Designing a minibinder against a Bacillales N-acetyltransferase

The target is an N-acetyltransferase from Bacillales.

Target sequence: MEIKIIPPQDVKEISIYLEKMNTKSSSHIGFCGEQNEEIYDSLMNDFSDLELGDSFLVVYDQSNIVGAIGLDIDLDGEYADIWGPFVTDDNIDVAQALWNKAILKIPQEVKSCSFFINKDNLFVKEFVMQNNAQYSGTDLVLHITRSIFTKEAITTSEKIDKEYYDSFVSLHDEIFPKTYFNSHSILNRLNSRNDLLIIKGNESKIKGYVYIEAKPEHKEGNIEYIAVSTEFRGQGVGKMLIIGALKKLFSYPSIDEITICVSCENEAAINLYKSVGFKEKYVLDSYDLTVNN

Starting binder sequence: RRNFGGSMKAWKIFRKMEHVEGVMERVAEEREEVEGALEAIERYGFAPPFRVERLKERLEELEEAYPRLERRLKELEEELEELQ

In silico complex, binder last:
Amino acid sequence: MEIKIIPPQDVKEISIYLEKMNTKSSSHIGFCGEQNEEIYDSLMNDFSDLELGDSFLVVYDQSNIVGAIGLDIDLDGEYADIWGPFVTDDNIDVAQALWNKAILKIPQEVKSCSFFINKDNLFVKEFVMQNNAQYSGTDLVLHITRSIFTKEAITTSEKIDKEYYDSFVSLHDEIFPKTYFNSHSILNRLNSRNDLLIIKGNESKIKGYVYIEAKPEHKEGNIEYIAVSTEFRGQGVGKMLIIGALKKLFSYPSIDEITICVSCENEAAINLYKSVGFKEKYVLDSYDLTVNN
Amino acid sequence: RRNFGGSMKAWKIFRKMEHVEGVMERVAEEREEVEGALEAIERYGFAPPFRVERLKERLEELEEAYPRLERRLKELEEELEELQ
């Protein structure tokens, strides 16, 4: 068994390999995409702060790809998100050899490497444990498909109008004070695809809202924010908001699945999504490995 | 910490933003420590010249890092907006 561990010789070829590995839960890594076209775009368009050839290694057996590892380096963040190690035959010695070469490419500025591993990917879990990585959290990816979603579900949610903007601003800023999309940004983003649904209370006050973005050309629909006012919790408001969001998103024929990533610690949100019919698609464990210490 | 999830693409960007914010926090903390040490030396007047020079160099490094990190965070925010 003579293998070469070198940078990718053909980015399209490695993208196809990664798609094959990442669509199986037993080899799935949360950072990597599941479609070769998406993976190719990621690799060709600012995959890392370093050049791709300095950020990616492929294991070749003759001309066949049998393993890979990617280093998505962020110099300012002082970290790297690790794509892999992917190893076709689950050979731990190949994974370790791949890592030993990859670590030599990590700049001195990088202090940690992050792994985001499907719970069924026992191979990479063994690898990170062997290298003394530290568990740092678990996220769930929940999903619901068009075929499972009940079209007859009833919702009292409706599109926001300007009378309720101030109430939305107050609630969003209270619940999400340090978020990347503040209330002003959300209102400026509203259009035919980006929608803000509310459940009305009295006197221009909302009980809660959900903000959604649809990209039917990419077969994607996203629930970006959901919040229920503390004084209206326990009244089914959150469930009504999610149903409204799903009705809107599934109104686009090309959108067949809605996914959401949520911390495992957010039991209330998880139970809420499951009550509408969401199911676990992936469970992703995070590990951090200190480097250049 | 994020309470509500989003798409996996957005979730990955959030992780990057958290890392950059963590670095910014460490830079701000160390800057305060270095400034405090330099103020103490100025007020009480004793430290080896090499230590003072080292502290001033470190302060310059920390002061230069913060605007760079703010720009990086803004870039990540823009990526999030373009993604959505």
């Amino acid at each position: 068994m003579e293998i070469k561990i070198i940078p990718p010789q053909d980015v399209k070829e490695i993208s196809i390999y990664l798609e094959k590995m990442n669509t199986k839960s037993s080899s799935h890594i949360g950072f990597c995409g599941e479609q070769n076209e998406e993976i190719y775009d990621s690799l060709m368009n600012d995959f890392s702060d370093l050049e791709l050839g300095d950020s990616f290694l492929v294991v070749y057996d003759q001309s066949n790809i049998v393993g890979a590892i990617g280093l998505d380096i962020d110099l300012d963040g002082e970290y790297a998100d690790i794509w892999g190690p992917f190893v076709t035959d689950d050979n731990i010695d190949v994974a370790q050899a791949l890592w030993n070469k990859a670590i030599l490419k990590i700049p001195q500025e990088v202090k940690s490497c992050s792994f985001f591993i499907n719970k069924d990917n026992l191979f990479v879990k063994e690898f990170v444990m062997q290298n003394n990585a530290q568990y740092s959290g678990t996220d769930l990816v929940l999903h619901i498909t068009r075929s499972i979603f009940t079209k007859e579900a009833i919702t009292t949610s409706e599109k926001i109008d300007k009378e309720y903007y101030d109430s939305f601003v107050s609630l969003h800023d209270e619940i999400f004070p340090k978020t990347y999309f503040n209330s002003h940004s959300i209102l400026n983003r509203l259009n035919s695809r980006n929608d803000l649904l509310i459940i009305k209370g009295n006197e221009s006050k909302i009980k809660g809202y959900v903000y959604i973005e649809a990209k039917p050309e990419h077969k994607e629909g996203n629930i970006e924010y959901i919040a229920v006012s503390t004084e209206f919790r326990g009244q089914g408001v959150g469930k009504m908001l999610i149903i409204g969001a799903l009705k809107k998103l599934f109104s686009y024929p090309s959108i067949d699945e809605i996914t959401i990533c949520v911390s495992c610690e957010n039991e209330a949100a998880i139970n809420l999504y499951k009550s509408v019919g969401f199911k676990e698609k992936y469970v992703l464990d995070s590990y951090d490995l200190t480097v250049n210490n | 910490r994020r309470n509500f999830g989003g798409s996996m693409k957005a979730w990955k960007i959030f992780r990057k933003m958290e890392h950059v914010e963590g670095v910014m926090e460490r830079v701000a903390e160390e800057r305060e420590e270095v400034e405090g040490a330099l103020e103490a030396i100025e007020r009480y007047g004793f430290a080896p010249p090499f230590r003072v020079e080292r502290l001033k160099e470190r302060l310059e490094e920390l002061e230069e890092a913060y605007p760079r990190l703010e720009r990086r965070l803004k870039e990540l925010e823009e990526e999030l907006e373009e993604l959505q």

All structures and changes in binding described here are computed predictions, not measurements.

Round 1. Problem: The starting binder is the first reference, the design to beat. How does it respond to the swaps Lys12→Ala, Phe14→Met and Arg26→Lys? Solution: The variant is predicted to bind more weakly, so the reference stays. Before the swaps, Lys12 lies against target Phe31 and hydrogen-bonds to its backbone, Phe14 rests on target Tyr180, and Arg26 forms a salt bridge with target Glu78. The variant cannot be placed reliably on the target, so its contacts are unknown, and no single swap can be blamed.

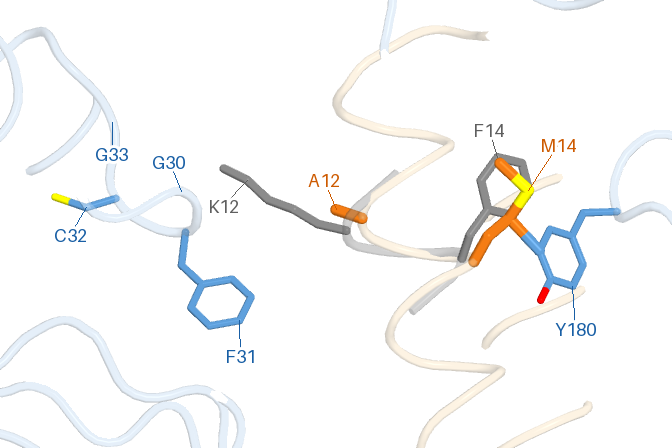
Lys12→Ala and Phe14→Met near target Phe31 and Tyr180, with old side chains gray, new ones orange and target residues blue. Throughout, dashed lines are the polar contacts of just the one model drawn; only those that persist from model to model count as bonds in the text.

Round 2. Problem: What does His19→Arg do in the binder's first helix? Solution: Tighter binding is predicted, and this design becomes the reference. Arginine keeps histidine's contact with target Tyr79 and adds a salt bridge to target Asp81, which its length and positive charge probably suit. The binder also shifts, gaining contacts with target Asp76, Tyr180 and Arg189 while losing others with Glu220 and Cys261, so the new bridge may be only part of the explanation.

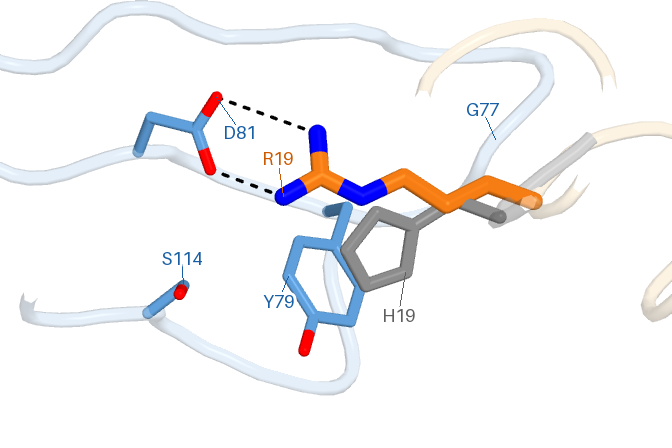
His19→Arg beside target Tyr79, Asp81 and Ser114.

Round 3. Problem: What follows from Arg1→Lys, Arg19→Phe and Val23→Lys? Solution: This binder is predicted to bind far more weakly and is set aside. In the reference, Arg1 has no lasting contact, Arg19 pairs with target Asp81, and Val23 sits against target Gly77 and Glu78. Phenylalanine cannot form that salt bridge, and lysine may fit poorly in valine's place, but without a dependable model of the complex these remain guesses.

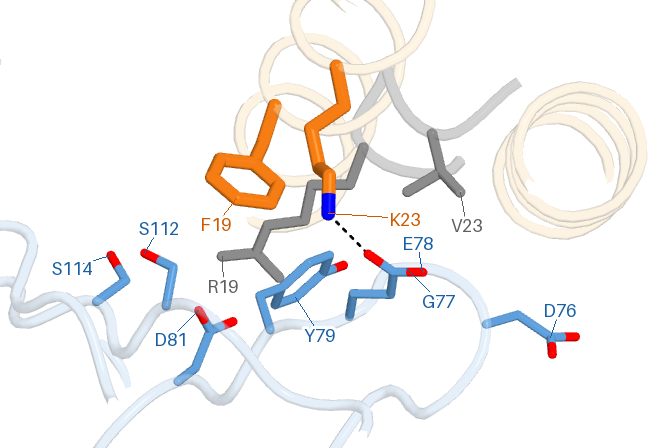
Arg19→Phe and Val23→Lys with target Gly77, Glu78, Tyr79 and Asp81.

Round 4. Problem: How do Gly5→Tyr in the opening loop and Glu77→Tyr in the second helix affect the binder? Solution: It is predicted to bind more tightly, and both swaps enter the reference. Where Gly5 only grazes the target, Tyr5 lies against target Val262, Asn266 and Ala269 and hydrogen-bonds to Asn266. Binder Glu77 has no stable partner, whereas Tyr77 meets target Tyr180 and Phe181 and hydrogen-bonds to the Tyr180 backbone. Both tyrosines plausibly help by combining a broad ring with a polar tip, but they arrive together and the binder shifts, leaving their shares unclear.

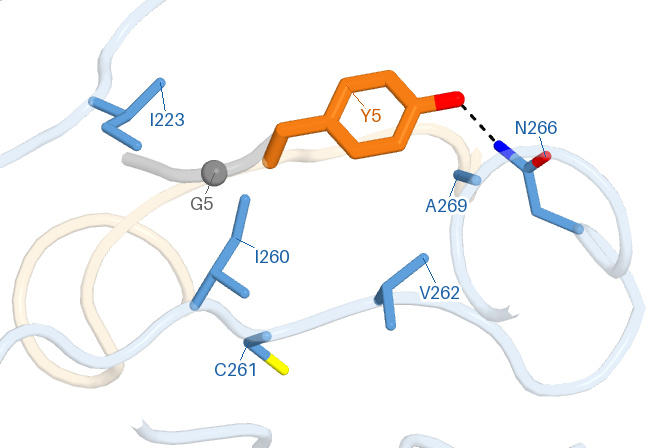
Gly5→Tyr among target Val262, Asn266 and Ala269.

Round 5. Problem: What happens with Tyr5→Ile, Ser7→Leu and Val20→Ser? Solution: Predicted binding is weaker, and the reference stands. Ile5 keeps the contact with target Val262 but gives up Ala269 and Asn266, hydrogen bond included. Leu7 settles against target Asn222, while position 20 stays at the fringe of the interface. Binder Tyr77 also loses target Phe181. The added leucine contact apparently fails to offset these losses.

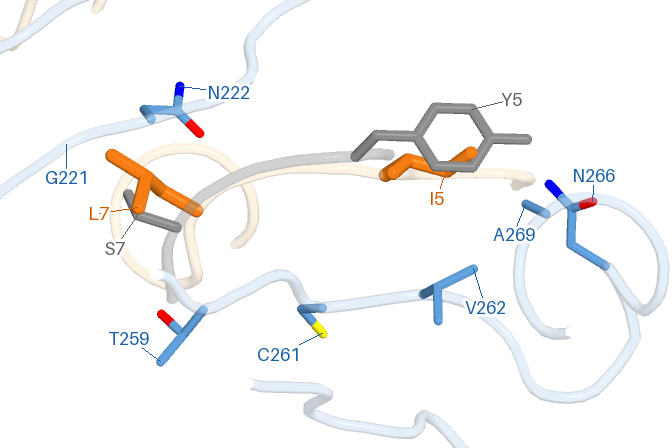
Tyr5→Ile and Ser7→Leu near target Asn222, Val262 and Asn266.

Round 6. Problem: How does the binder fare with Val20→Ala and Arg72→Ile, one in each helix? Solution: It is predicted to bind far more weakly, and neither swap is kept. Ile72 still touches target Asp76 but lacks arginine's salt bridge to target Asp74. Ala20 gives up only a glancing contact, so the missing bridge is the likelier cause, though it is not tested alone. New contacts from the opening loop to target Cys261 and Asn266 do not rescue the design.

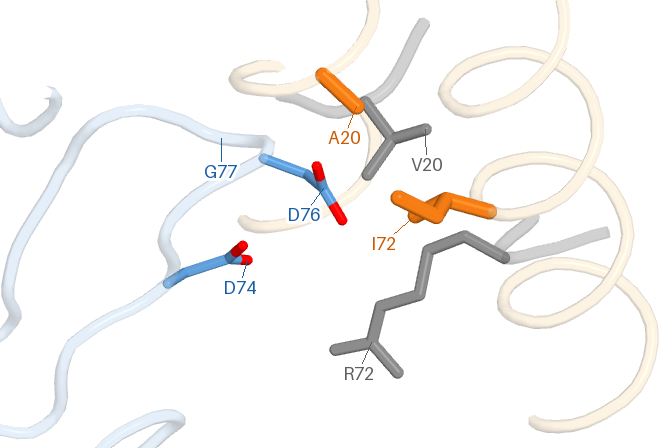
Arg72→Ile and Val20→Ala with target Asp74, Asp76 and Gly77.

Round 7. Problem: What comes of Arg68→Met, Glu81→Arg and Leu83→Tyr? Solution: Predicted binding is about the same, so the reference is unchanged. Met68 loses the salt bridge to target Asp76. Arg81 stays against target Phe181 but brings its positive charge near target Arg189, and binder Tyr77 loses Phe181. In exchange, the Tyr83 backbone hydrogen-bonds to target Lys215, and the opening loop gains contacts. Gains and losses may cancel.

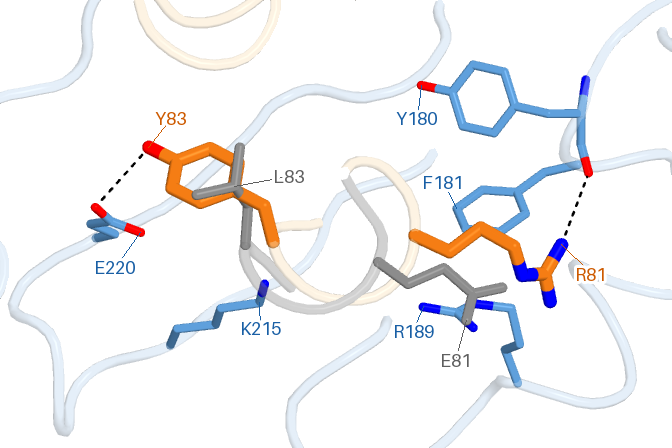
Glu81→Arg and Leu83→Tyr near target Phe181, Arg189 and Lys215.

Round 8. Problem: What is the effect of Phe4→Glu in the opening loop? Solution: The variant is predicted to bind about as tightly, and Phe4 stays. The ring only brushes target Cys261 and Val262, and glutamate likewise skims this area. In this reference, the side chain seems too loosely engaged for its chemistry to matter much.

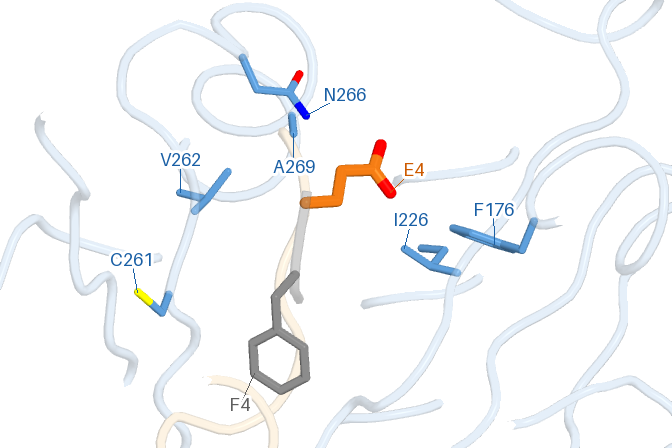
Phe4→Glu near target Cys261, Val262 and Asn266.

Round 9. Problem: What does Val23→Ala do in the first helix? Solution: Weaker binding is predicted, and valine is retained. Valine fits against target Gly77 and Glu78, while alanine leaves them and scarcely reaches target Asp76. Despite gains elsewhere, including a hydrogen bond from binder Arg19 to target Ser114, a lone methyl group appears too small here.

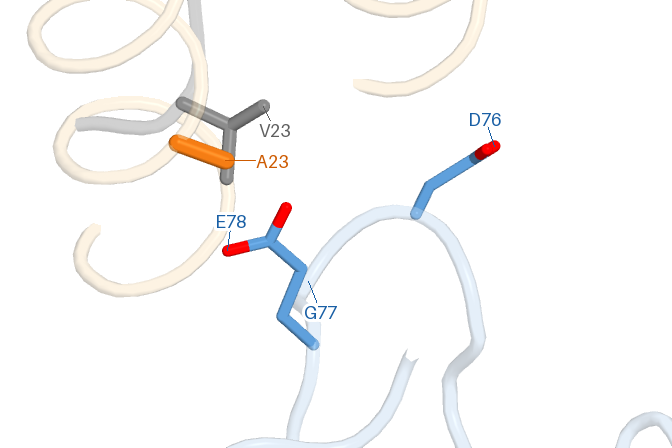
Val23→Ala beside target Asp76, Gly77 and Glu78.

Round 10. Problem: What does Val23→Ser do at the same site? Solution: The binder is predicted to bind far more weakly, so valine again remains. Serine trades valine's packing for a faint touch on target Gly77. Binder Arg68 and Leu69 lose target Asp76, and Met8 loses target Phe116, although binder Arg15 and Lys16 gain contacts. Valine's nonpolar bulk may help seat both helices in a way that a small polar group cannot.

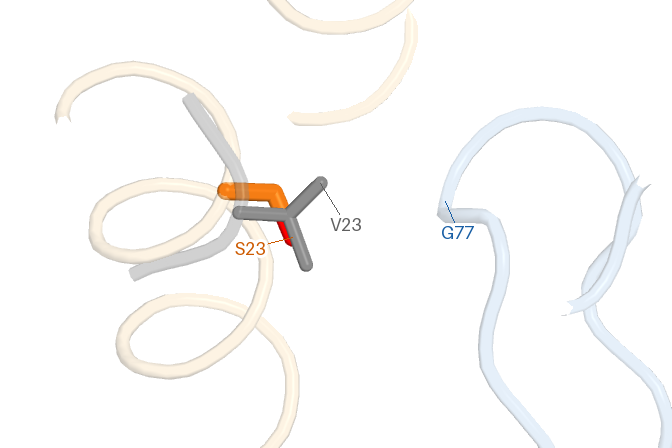
Val23→Ser near target Gly77, with the old binder laid onto the new pose.

Round 11. Problem: How does Gln84→Glu at the binder's tail play out? Solution: Predicted binding is essentially unchanged, and the swap is not adopted. The backbone hydrogen bond to target Lys215 survives, while packing against target Glu213 gives way to a close approach of negative charges. A flexible chain end may accommodate that repulsion.

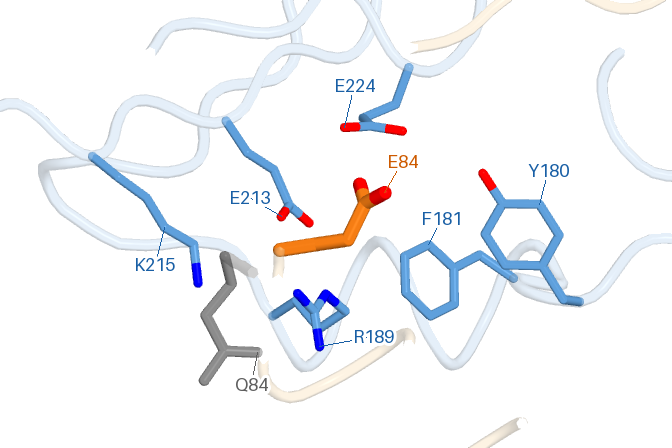
Gln84→Glu with target Glu213 and Lys215.

Round 12. Problem: What results from Phe14→Tyr in the first helix? Solution: The design is predicted to bind more tightly and becomes the reference. Either ring rests on target Tyr180, so the local contacts do not explain the gain. It may be indirect: binder Asn3 gains a backbone hydrogen bond with target Ser263 and contact with Asn266, and binder Phe4 now meets target Ile260.

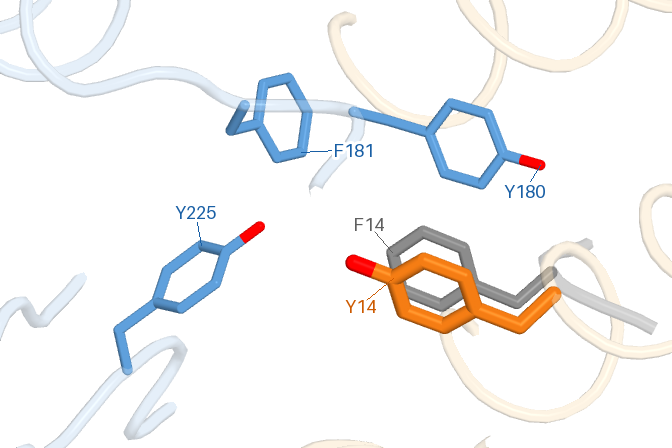
Phe14→Tyr near target Tyr180, Phe181 and Tyr225.

Round 13. Problem: How does Gly6→Ile in the opening loop compare? Solution: It is predicted to bind more weakly, and glycine stays. Isoleucine preserves the backbone hydrogen bond with target Cys261 and adds contact with Glu224. However, binder Asn3 loses its bond to target Ser263, and Phe4 leaves target Ile260 and Tyr273. The branched side chain probably disturbs a loop shape that glycine allows.

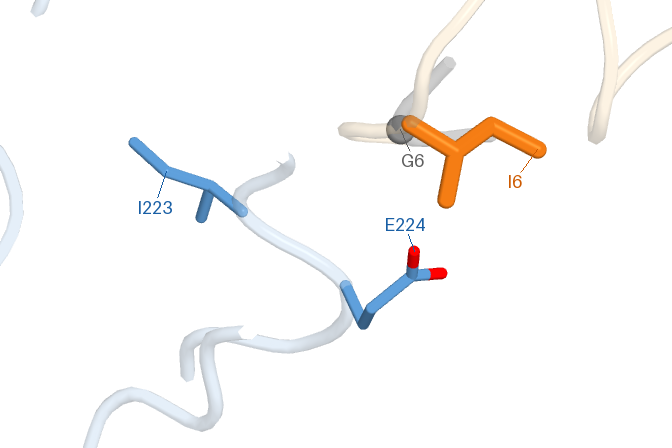
Gly6→Ile beside target Ile223 and Glu224.

Round 14. Problem: What do Trp11→Arg, Lys12→Ile and Arg15→Met do in the first helix? Solution: Together they give tighter predicted binding and join the reference. Arg11 loses tryptophan's contact with target Phe31, keeps Phe116 and Cys261, and adds a salt bridge to Asp139. Ile12 stays against target Phe31 without lysine's hydrogen bond. Met15 gives up polar links to target Asp81 and Ser114 and lies against Phe31 and Phe116. Elsewhere, binder Lys9 pairs with target Glu38, and Arg19 reaches target Gly77. Nonpolar chains on aromatic rings and a positive charge beside an acid plausibly suit this patch, but no swap can be credited alone.

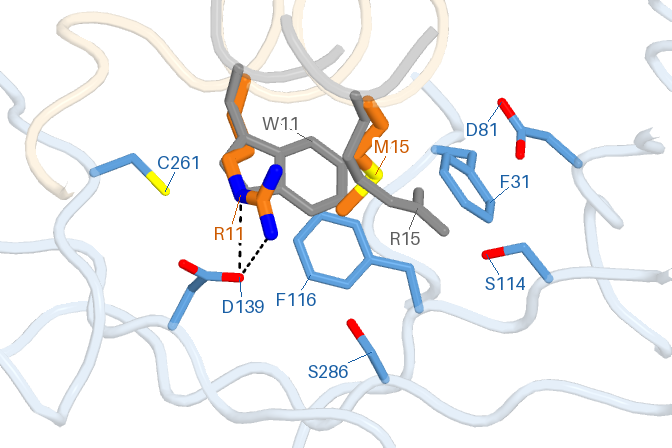
Trp11→Arg and Arg15→Met with target Phe31, Phe116 and Asp139.

The best design is the reference from round 14, predicted to bind far more tightly than the start, with a confidently modelled interface. It carries Gly5→Tyr, Trp11→Arg, Lys12→Ile, Phe14→Tyr, Arg15→Met, His19→Arg and Glu77→Tyr.

Final binder sequence: RRNFYGSMKARIIYMKMERVEGVMERVAEEREEVEGALEAIERYGFAPPFRVERLKERLEELEEAYPRLERRLKELYEELEELQ

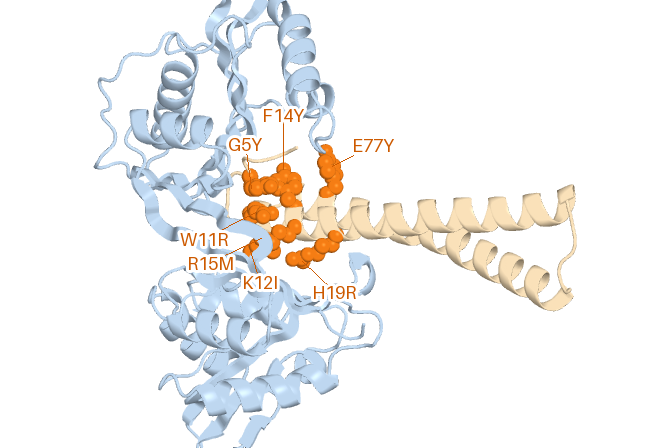
The whole final complex, with the target pale blue, the binder pale orange and side chains that differ from the start as orange spheres.

The predictions favor positive binder side chains facing the target's acids: Arg19 at Asp81, Arg72 at Asp74 and Arg11 at Asp139, with only Arg19 tested alone. They favor nonpolar or aromatic binder residues on the target's rings, with Met8, Ile12 and Met15 around Phe31 and Phe116, and Tyr77 on Tyr180 and Phe181. Tyrosine is also preferred at binder position 14 and, in combined swaps, at position 5, although neither ring has a clear contact in the final model.

The predictions also favor compact, nonpolar Val23 against target Gly77 and Glu78, and Gly6 in a loop whose backbone pairs with target Cys261 and Ser263. They argue against shrinking binder position 23 or making it polar, adding branched bulk at position 6, and probably removing the positive charge at 19 or 72.